# Substitutions in a minibinder against an Hpt protein

The target was an Hpt protein from Desulfovibrionaceae.

Target sequence: MIDTPIVEIIDPDLEELMERFFDNSRKDIKSMRTALECKDFETLTRLGHTAKGTGYGYGFKGMGKIGLALEEAAKMKDCVTSHMHIDRMELYLSTVKVKFGK

Starting binder sequence: SIEGETEEEEEKRLSRKLFRSQWRQLEKAAEDRLKDKPDKKKAKEILRKVKKLIKQKVDVTEKMAQGNPDALKVDAEDLLELVLEEHPELRN

Predicted complex (target, then binder):
């Protein structure tokens, strides 16, 4: 279902922050998986909220959308859906293409 | 990076870049929401108010962060929602 990678248009001023963004996001994925394994839905909700805000704040709209979906699933304590959105976010981060522009 | 820059100076510079980018992103979102309004004069007035409110919020957050970009992980959706609560006519 992902025949074409998602391309995000990112502010050129943020180019220097890209490595940090991806590194921090991958660390957050690990934290999300740990929170879900421990059934710590309060932490998972917070991590989803943060991914939503960070994704939109940097211009990674796909990450923002997935973060919102994860936050909502975690509020419902929906383990299966939460697990799916964590997987979606990890795949998005590994496949997204960055293009700099305004 | 800038040669001779301390880690603290780098963090402050990077946090400013992030704030400016978020500010421009929110400003563009507000402009997009207003471009199709039938009363263009009123839409421009509202846009000025939105830009002022966004700038005030960004300036306060930047002062509190003191050059730490991780402290600037402000949810842009939350900032925009705060502006829309003050000006519900901008919602669509």
């Amino acid at each position: 279902m992902i025949d074409t990678p998602i391309v995000e248009i990112i502010d050129p001023d943020l180019e220097e922050l890209m490595e940090r963004f991806f590194d921090n996001s991958r660390k957050d994925i690990k934290s999300m998986r740990t929170a879900l394994e421990c059934k710590d839905f309060e932490t998972l909700t917070r991590l989803g909220h943060t991914a939503k805000g960070t994704g939109y704040g940097y211009g990674f709209k796909g990450m923002g959308k997935i973060g919102l979906a994860l936050e909502e699933a975690a509020k419902m304590k929906d383990c299966v859906t939460s697990h799916m959105h964590i997987d979606r976010m990890e795949l998005y981060l590994s496949t997204v293409k960055v293009k700099f522009g305004k | 990076s800038i040669e001779g820059e301390t880690e603290e100076e780098e963090e402050k510079r990077l946090s400013r870049k992030l704030f400016r980018s978020q500010w421009r992103q929110l400003e563009k979102a507000a402009e997009d929401r207003l471009k199709d309004k039938p009363d263009k004069k009123k839409a421009k007035e509202i846009l000025r108010k939105v830009k002022k409110l966004i700038k005030q919020k960004v300036d306060v957050t930047e002062k509190m962060a003191q050059g730490n970009p991780d402290a600037l992980k402000v949810d842009a959706e939350d900032l925009l929602e705060l502006v829309l609560e003050e000006h519900p006519e901008l919602r669509n």

All structures and outcomes below are computed predictions of how well the interface forms, and none was tested by experiment.

Variant 1. K17N with A76L was predicted to improve binding over the starting design. On the binder's first helix, K17 had formed a salt bridge with target E16; the shorter asparagine instead lay against target D13 and hydrogen-bonded to its backbone. Binder A76 had grazed target G57, whereas L76 found no stable partner. The binder's loop also engaged, with P69, D70 and K73 reaching target L17, N24 and T50, respectively. Neither substitution could be credited alone, and the variant became the reference for subsequent work.

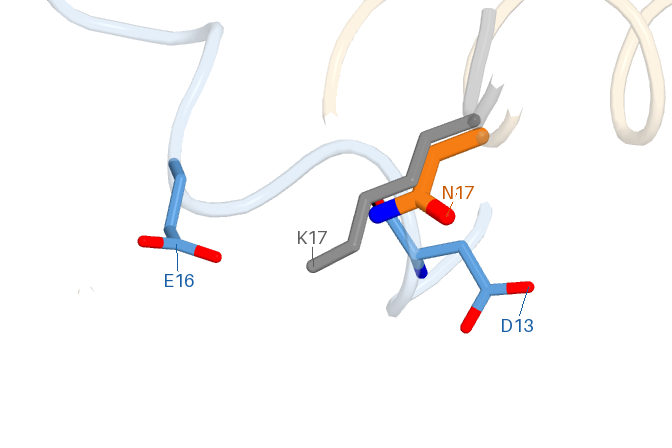
K17N beside target D13 and E16, with the old side chain in gray, the new one in orange and target residues in blue. Only one of the repeated predictions is pictured each time, with dashes for its possible hydrogen bonds; the description keeps to bonds found in a majority of the models.

Variant 2. E11W, R24Y, Q25I and D70A together gave a large predicted loss and were discarded. The binder could no longer be placed reliably, so only the old contacts were informative. Its E11 had paired with target R20, its R24 with target D11 and D13, and its Q25 and D70 had hydrogen-bonded to the target's G57 backbone and N24. Removing so much polar complementarity at once was the likely cause.

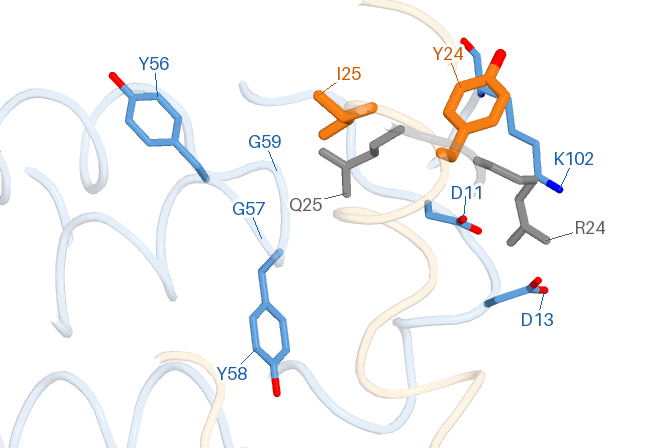
Q25I and R24Y laid onto the reference pose, near target D11, D13, Y56, G57 and Y58.

Variant 3. With Q22I and T61A, the modelled interface improved greatly, and this became the reference. Binder residue 22 rested against target G57 both before and after, while residue 61, on the second helix, stayed out of contact. Binder L72 newly settled against target Y58. Glycine leaves a helix surface exposed, which a compact hydrophobic isoleucine might cover better than a flexible glutamine, although an indirect contribution from T61A remained possible.

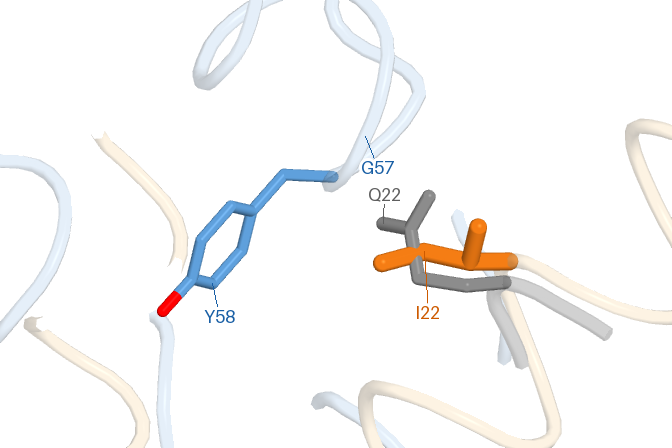
Q22I beside target G57 and Y58.

Variant 4. P69I with E77N underperformed the reference in silico and was dropped. Isoleucine kept the proline's contact with target L17. On the binder's third helix, E77 had hydrogen-bonded to target H49; N77 lay against target Y56 instead, and binder D78 took over the bond to the histidine. With contacts mostly exchanged, one possible cost was the loss of proline's restraint on the loop.

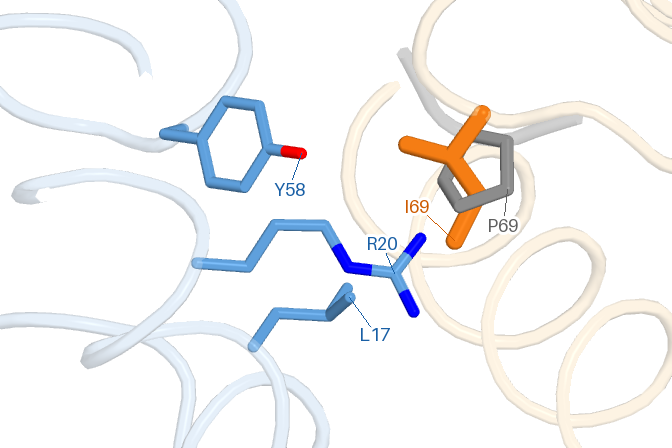
P69I near target L17, R20 and Y58.

Variant 5. E11D and A71K left predicted binding essentially unchanged, so the reference stood. The shorter aspartate preserved the salt bridge to target R20, suggesting that either acid could serve there. Binder loop residue 71 had no lasting target contact as alanine or lysine, and a new hydrogen bond from binder D78 to target H49 brought no evident benefit.

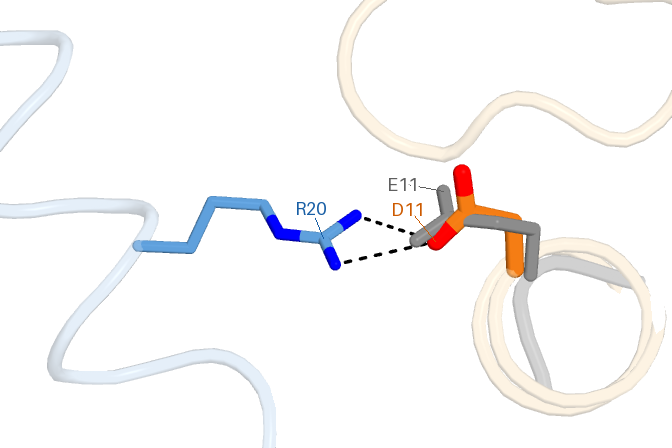
E11D beside target R20.

Variant 6. E10N with E77S performed about as well as the reference in silico and was not kept. Binder E10 had sat near the like charge of target E16, which the neutral asparagine only brushed. Binder S77 gave up the glutamate's hydrogen bond to target H49 and leaned on target K52. Relief of repulsion may have offset the lost bond, or neither mattered much.

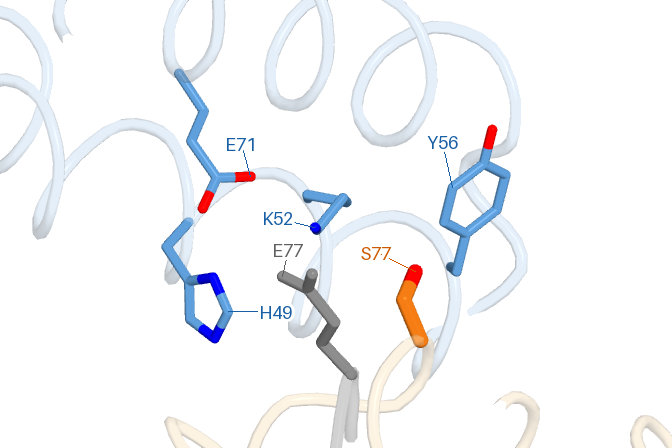
E77S among target H49, K52, Y56 and E71.

Variant 7. The variant carrying I22T and P69V was expected to be a weaker binder and was set aside. Threonine replaced the isoleucine's nonpolar contact with a hydrogen bond to the target G57 backbone, and binder L72 moved from target Y58 to G57. Binder V69 still touched target L17. Reduced hydrophobic cover or a looser loop could each have accounted for the loss.

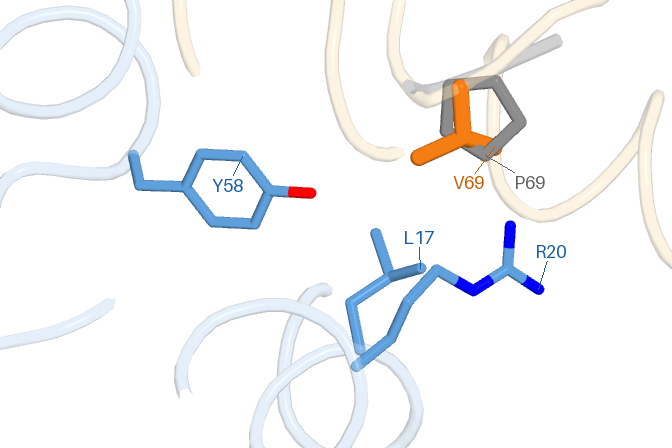
P69V near target L17, R20 and Y58.

Variant 8. E10R, K35E, K73H and N92Q produced no appreciable predicted change, and none was carried forward. Binder R10 turned the repulsion with target E16 into a salt bridge, but sat close to the positive target R20. Binder H73 lost the lysine's salt bridge to target D28 and its contacts with target T50, while binder residues 35 and 92 remained off the interface. Gains and losses may simply have cancelled.

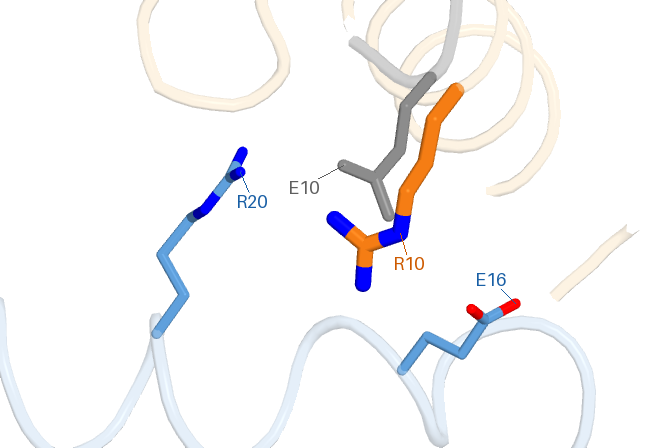
E10R near target E16 and R20.

Variant 9. Q25R with P69M was predicted to impair binding, leaving the reference in place. Arginine retained the glutamine's hydrogen bond to the target G57 backbone, and methionine retained the contact with target L17. What disappeared was the contact between binder L72 and target Y58. Replacing the nearby proline may have unsettled the loop, though the arginine could not be excluded as a cause.

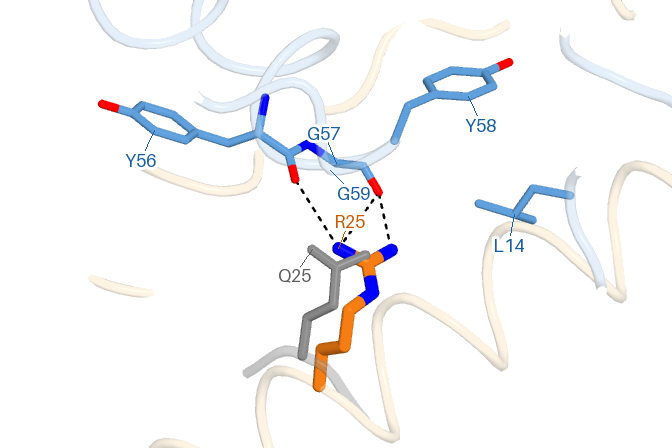
Q25R near target L14 and the stretch from Y56 to G59.

Variant 10. With L14A and L72F, the modelled interface deteriorated sharply, and both were rejected. Binder L14 had spanned target E16 and L17, whereas alanine reached only L17. The bulkier binder F72 left target Y58 and merely skimmed target G53 and T54, and binder S1 lost its backbone hydrogen bond to target E16. Both substitutions thinned the hydrophobic packing, which probably explained the size of the loss.

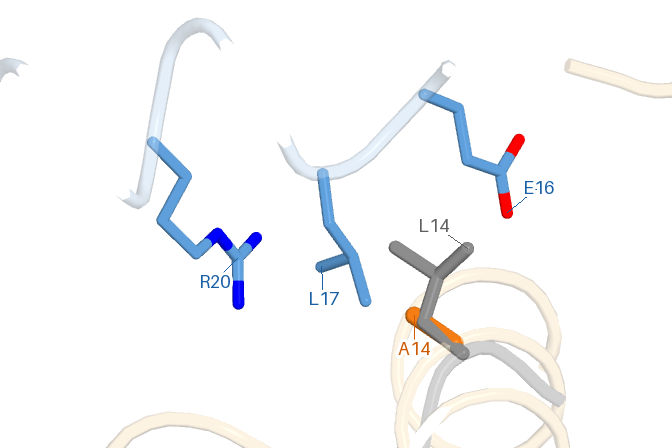
L14A beside target E16, L17 and R20.

Variant 11. S21W and L76N brought a predicted loss and were not retained. Tryptophan kept the serine's contacts with target D11 and L14 and added D13. Binder L76, which in this reference covered target G53 and G57, became an asparagine that hardly reached G57. The binder shifted, and its N17 traded the target D13 backbone for E16. The bulky indole may have forced this movement, or the polar asparagine may have loosened the hold on the glycines.

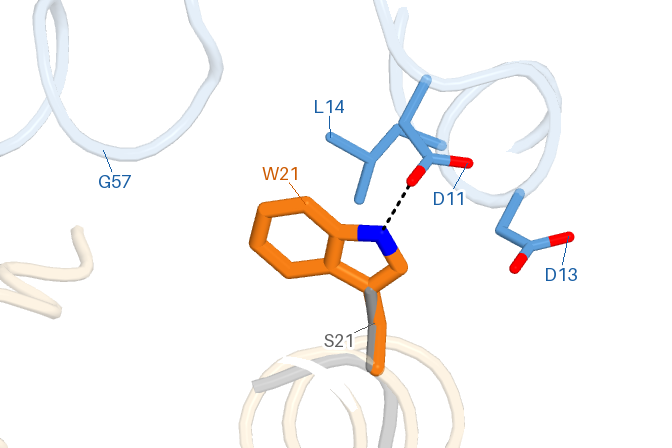
S21W near target D11, D13, L14 and G57, with the reference binder laid onto the new pose.

Variant 12. The combination of R13I, L14F, N17V and E77D was expected to be a much weaker binder and was discarded. No dependable binding arrangement emerged. In the reference, binder R13 had paired with target E16, binder L14 had covered target E16 and L17, and binder N17 and E77 had hydrogen-bonded to the target's D13 backbone and H49. Isoleucine and valine side chains cannot make such polar interactions, and phenylalanine may have fitted poorly, but the effects could not be separated.

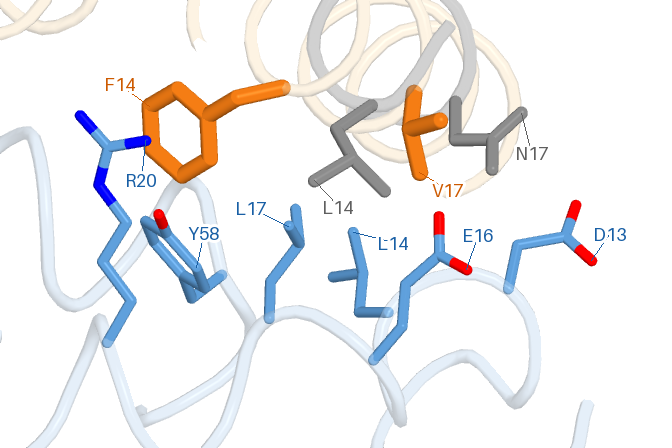
L14F and N17V with target D13, L14, E16, L17, R20 and Y58.

Variant 13. E11R, L18V, R24I and L76V underperformed badly in silico, and the reference was unchanged. The valines stayed in contact, binder V18 with target L14 and Y58, and binder V76 with target Y56 and G57. However, reversing the charge of binder E11 removed its salt bridge to target R20, and R24I removed those to target D11 and D13. Binder S21 and D70 also lost their hydrogen bonds. These polar losses seemed the likeliest cause, despite a new pairing of binder R20 with target D13.

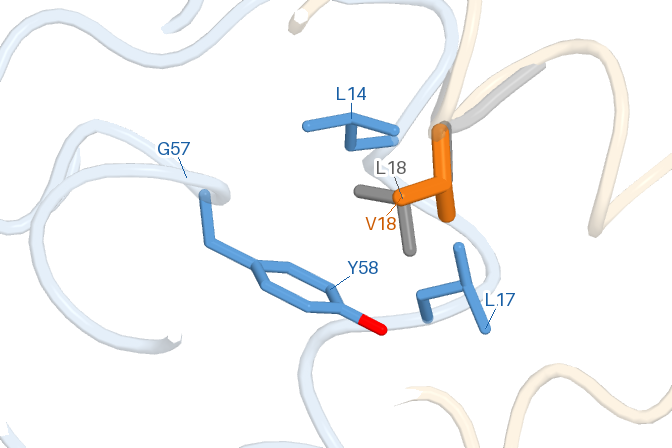
L18V among target L14, L17, G57 and Y58.

Variant 14. E10R, K73F, L76P and H87Y gave a predicted gain and formed the new reference. At the start of the binder's third helix, where proline is often well accommodated, P76 kept the contacts with target G53 and G57 and added Y56. Binder E77 also met Y56, and binder Q25 moved its hydrogen bond from the target G57 backbone to that of Y56. Binder R10 paired with target E16, F73 lost the lysine's contacts, and residue 87 made none. Since similar changes at 10 and 73 had accompanied no gain in variant 8, the proline was a plausible, though unproven, source of the improvement.

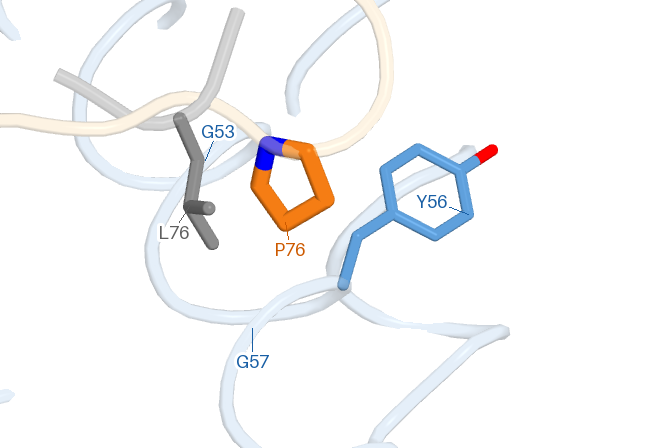
L76P beside target G53, Y56 and G57.

Variant 15. W23Q with A71K outperformed the reference in silico and replaced it. Neither binder position, 23 on the first helix or 71 in the loop, held a persistent target contact before or after, so the contacts did not explain the gain.

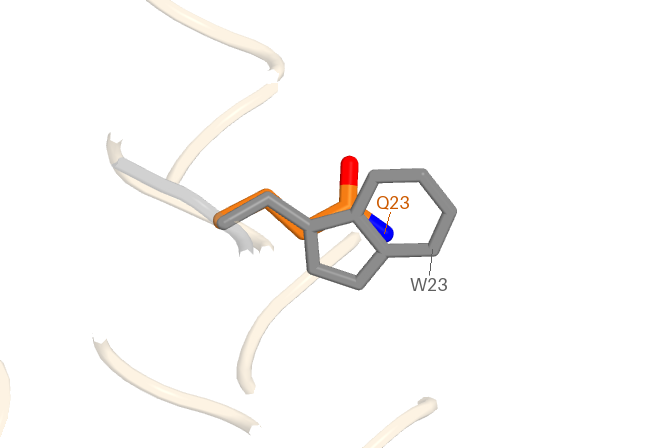
W23Q, with no target residue near enough to be drawn.

Variant 16. S1N with P69I was predicted to impair binding and was dropped. Binder residue 1 kept its hydrogen bond to target E16, as suits an interaction made by the backbone. Binder P69 had touched target L17 and R20, but isoleucine reached only L17. Further along, binder P76 lost target G53 and binder D78 lost its salt bridge to target K52, consistent with a disturbance spreading from the loop into the third helix.

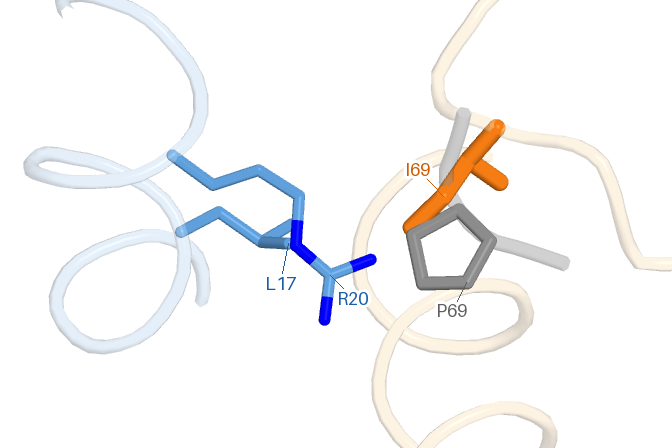
P69I beside target L17 and R20.

Variant 17. The modelled interface deteriorated with R13V and E77D, and neither was kept. Valine abolished the salt bridge from binder R13 to target E16, and binder S1 lost its hydrogen bond to the same glutamate. Binder D77 stayed against target Y56. The contacts therefore pointed toward R13V, which also placed a poor helix former in the first helix, although it was not tested alone.

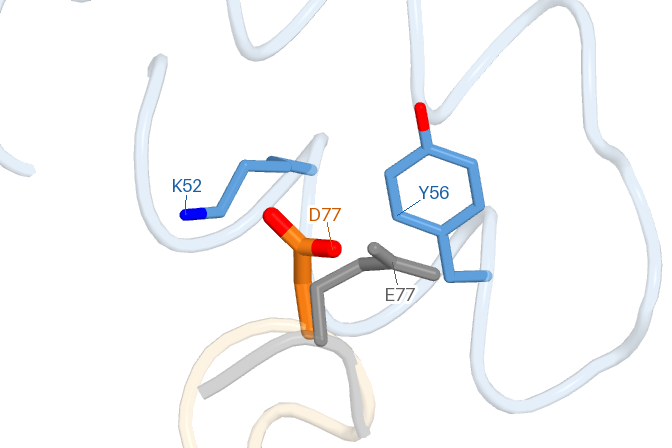
E77D near target K52 and Y56.

Variant 18. S21N with E77Y resulted in a predicted loss, so the reference was retained. Asparagine still touched target L14 but abandoned the serine's hydrogen bond to target D11 for one to the target G57 backbone. Tyrosine kept the contact with target Y56 and extended to target L68. The added surface evidently gave no net benefit, perhaps because the small serine fitted better beside D11.

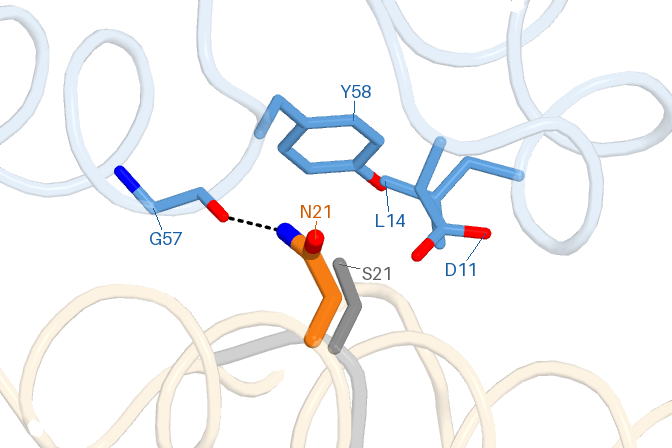
S21N among target D11, L14, G57 and Y58.

The best design overall was variant 15, which was expected to be a much stronger binder than the starting design and had a confidently predicted interface. It carried E10R, K17N, Q22I, W23Q, T61A, A71K, K73F, A76P (by way of leucine) and H87Y.

Final binder sequence: SIEGETEEEREKRLSRNLFRSIQRQLEKAAEDRLKDKPDKKKAKEILRKVKKLIKQKVDVAEKMAQGNPDKLFVDPEDLLELVLEEYPELRN

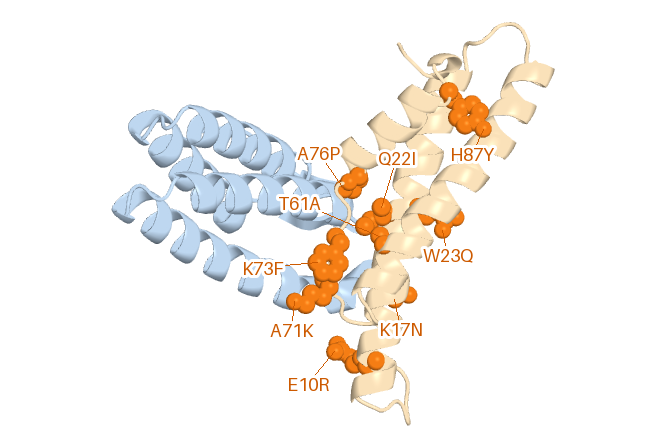
The final complex, with the target in pale blue, the binder in pale orange and side chains that differ from the start as orange spheres.

Because substitutions always came in groups, the preferences of single positions remained inferences. On the binder's first helix, the predictions favored a hydrophobic centre flanked by complementary charges. Binder L14, L18 and I22 supplied aliphatic cover for target L17, L14, Y58 and G57. Around them, the favored residues were an acid at 11 facing target R20, arginines at 13 and 24 facing target E16 and the D11/D13 pair, and small polar side chains, N17 and S21, hydrogen-bonding to the target's D13 backbone and D11.

In the binder's loop and third helix, the predictions favored proline at 69 against target L17 and R20, and proline at 76 over target G53, Y56 and G57. Aspartates completed this side, binder D70 meeting target R20 and N24, and binder D75 and D78 meeting target K52. Binder positions 10, 71 and 73 were more forgiving, and 77 tolerated serine. The changes to avoid, going by the predictions, were replacing binder P69, resizing L14, enlarging S21, making 22 or 76 polar, and giving up the salt bridges made by 11, 13 and 24.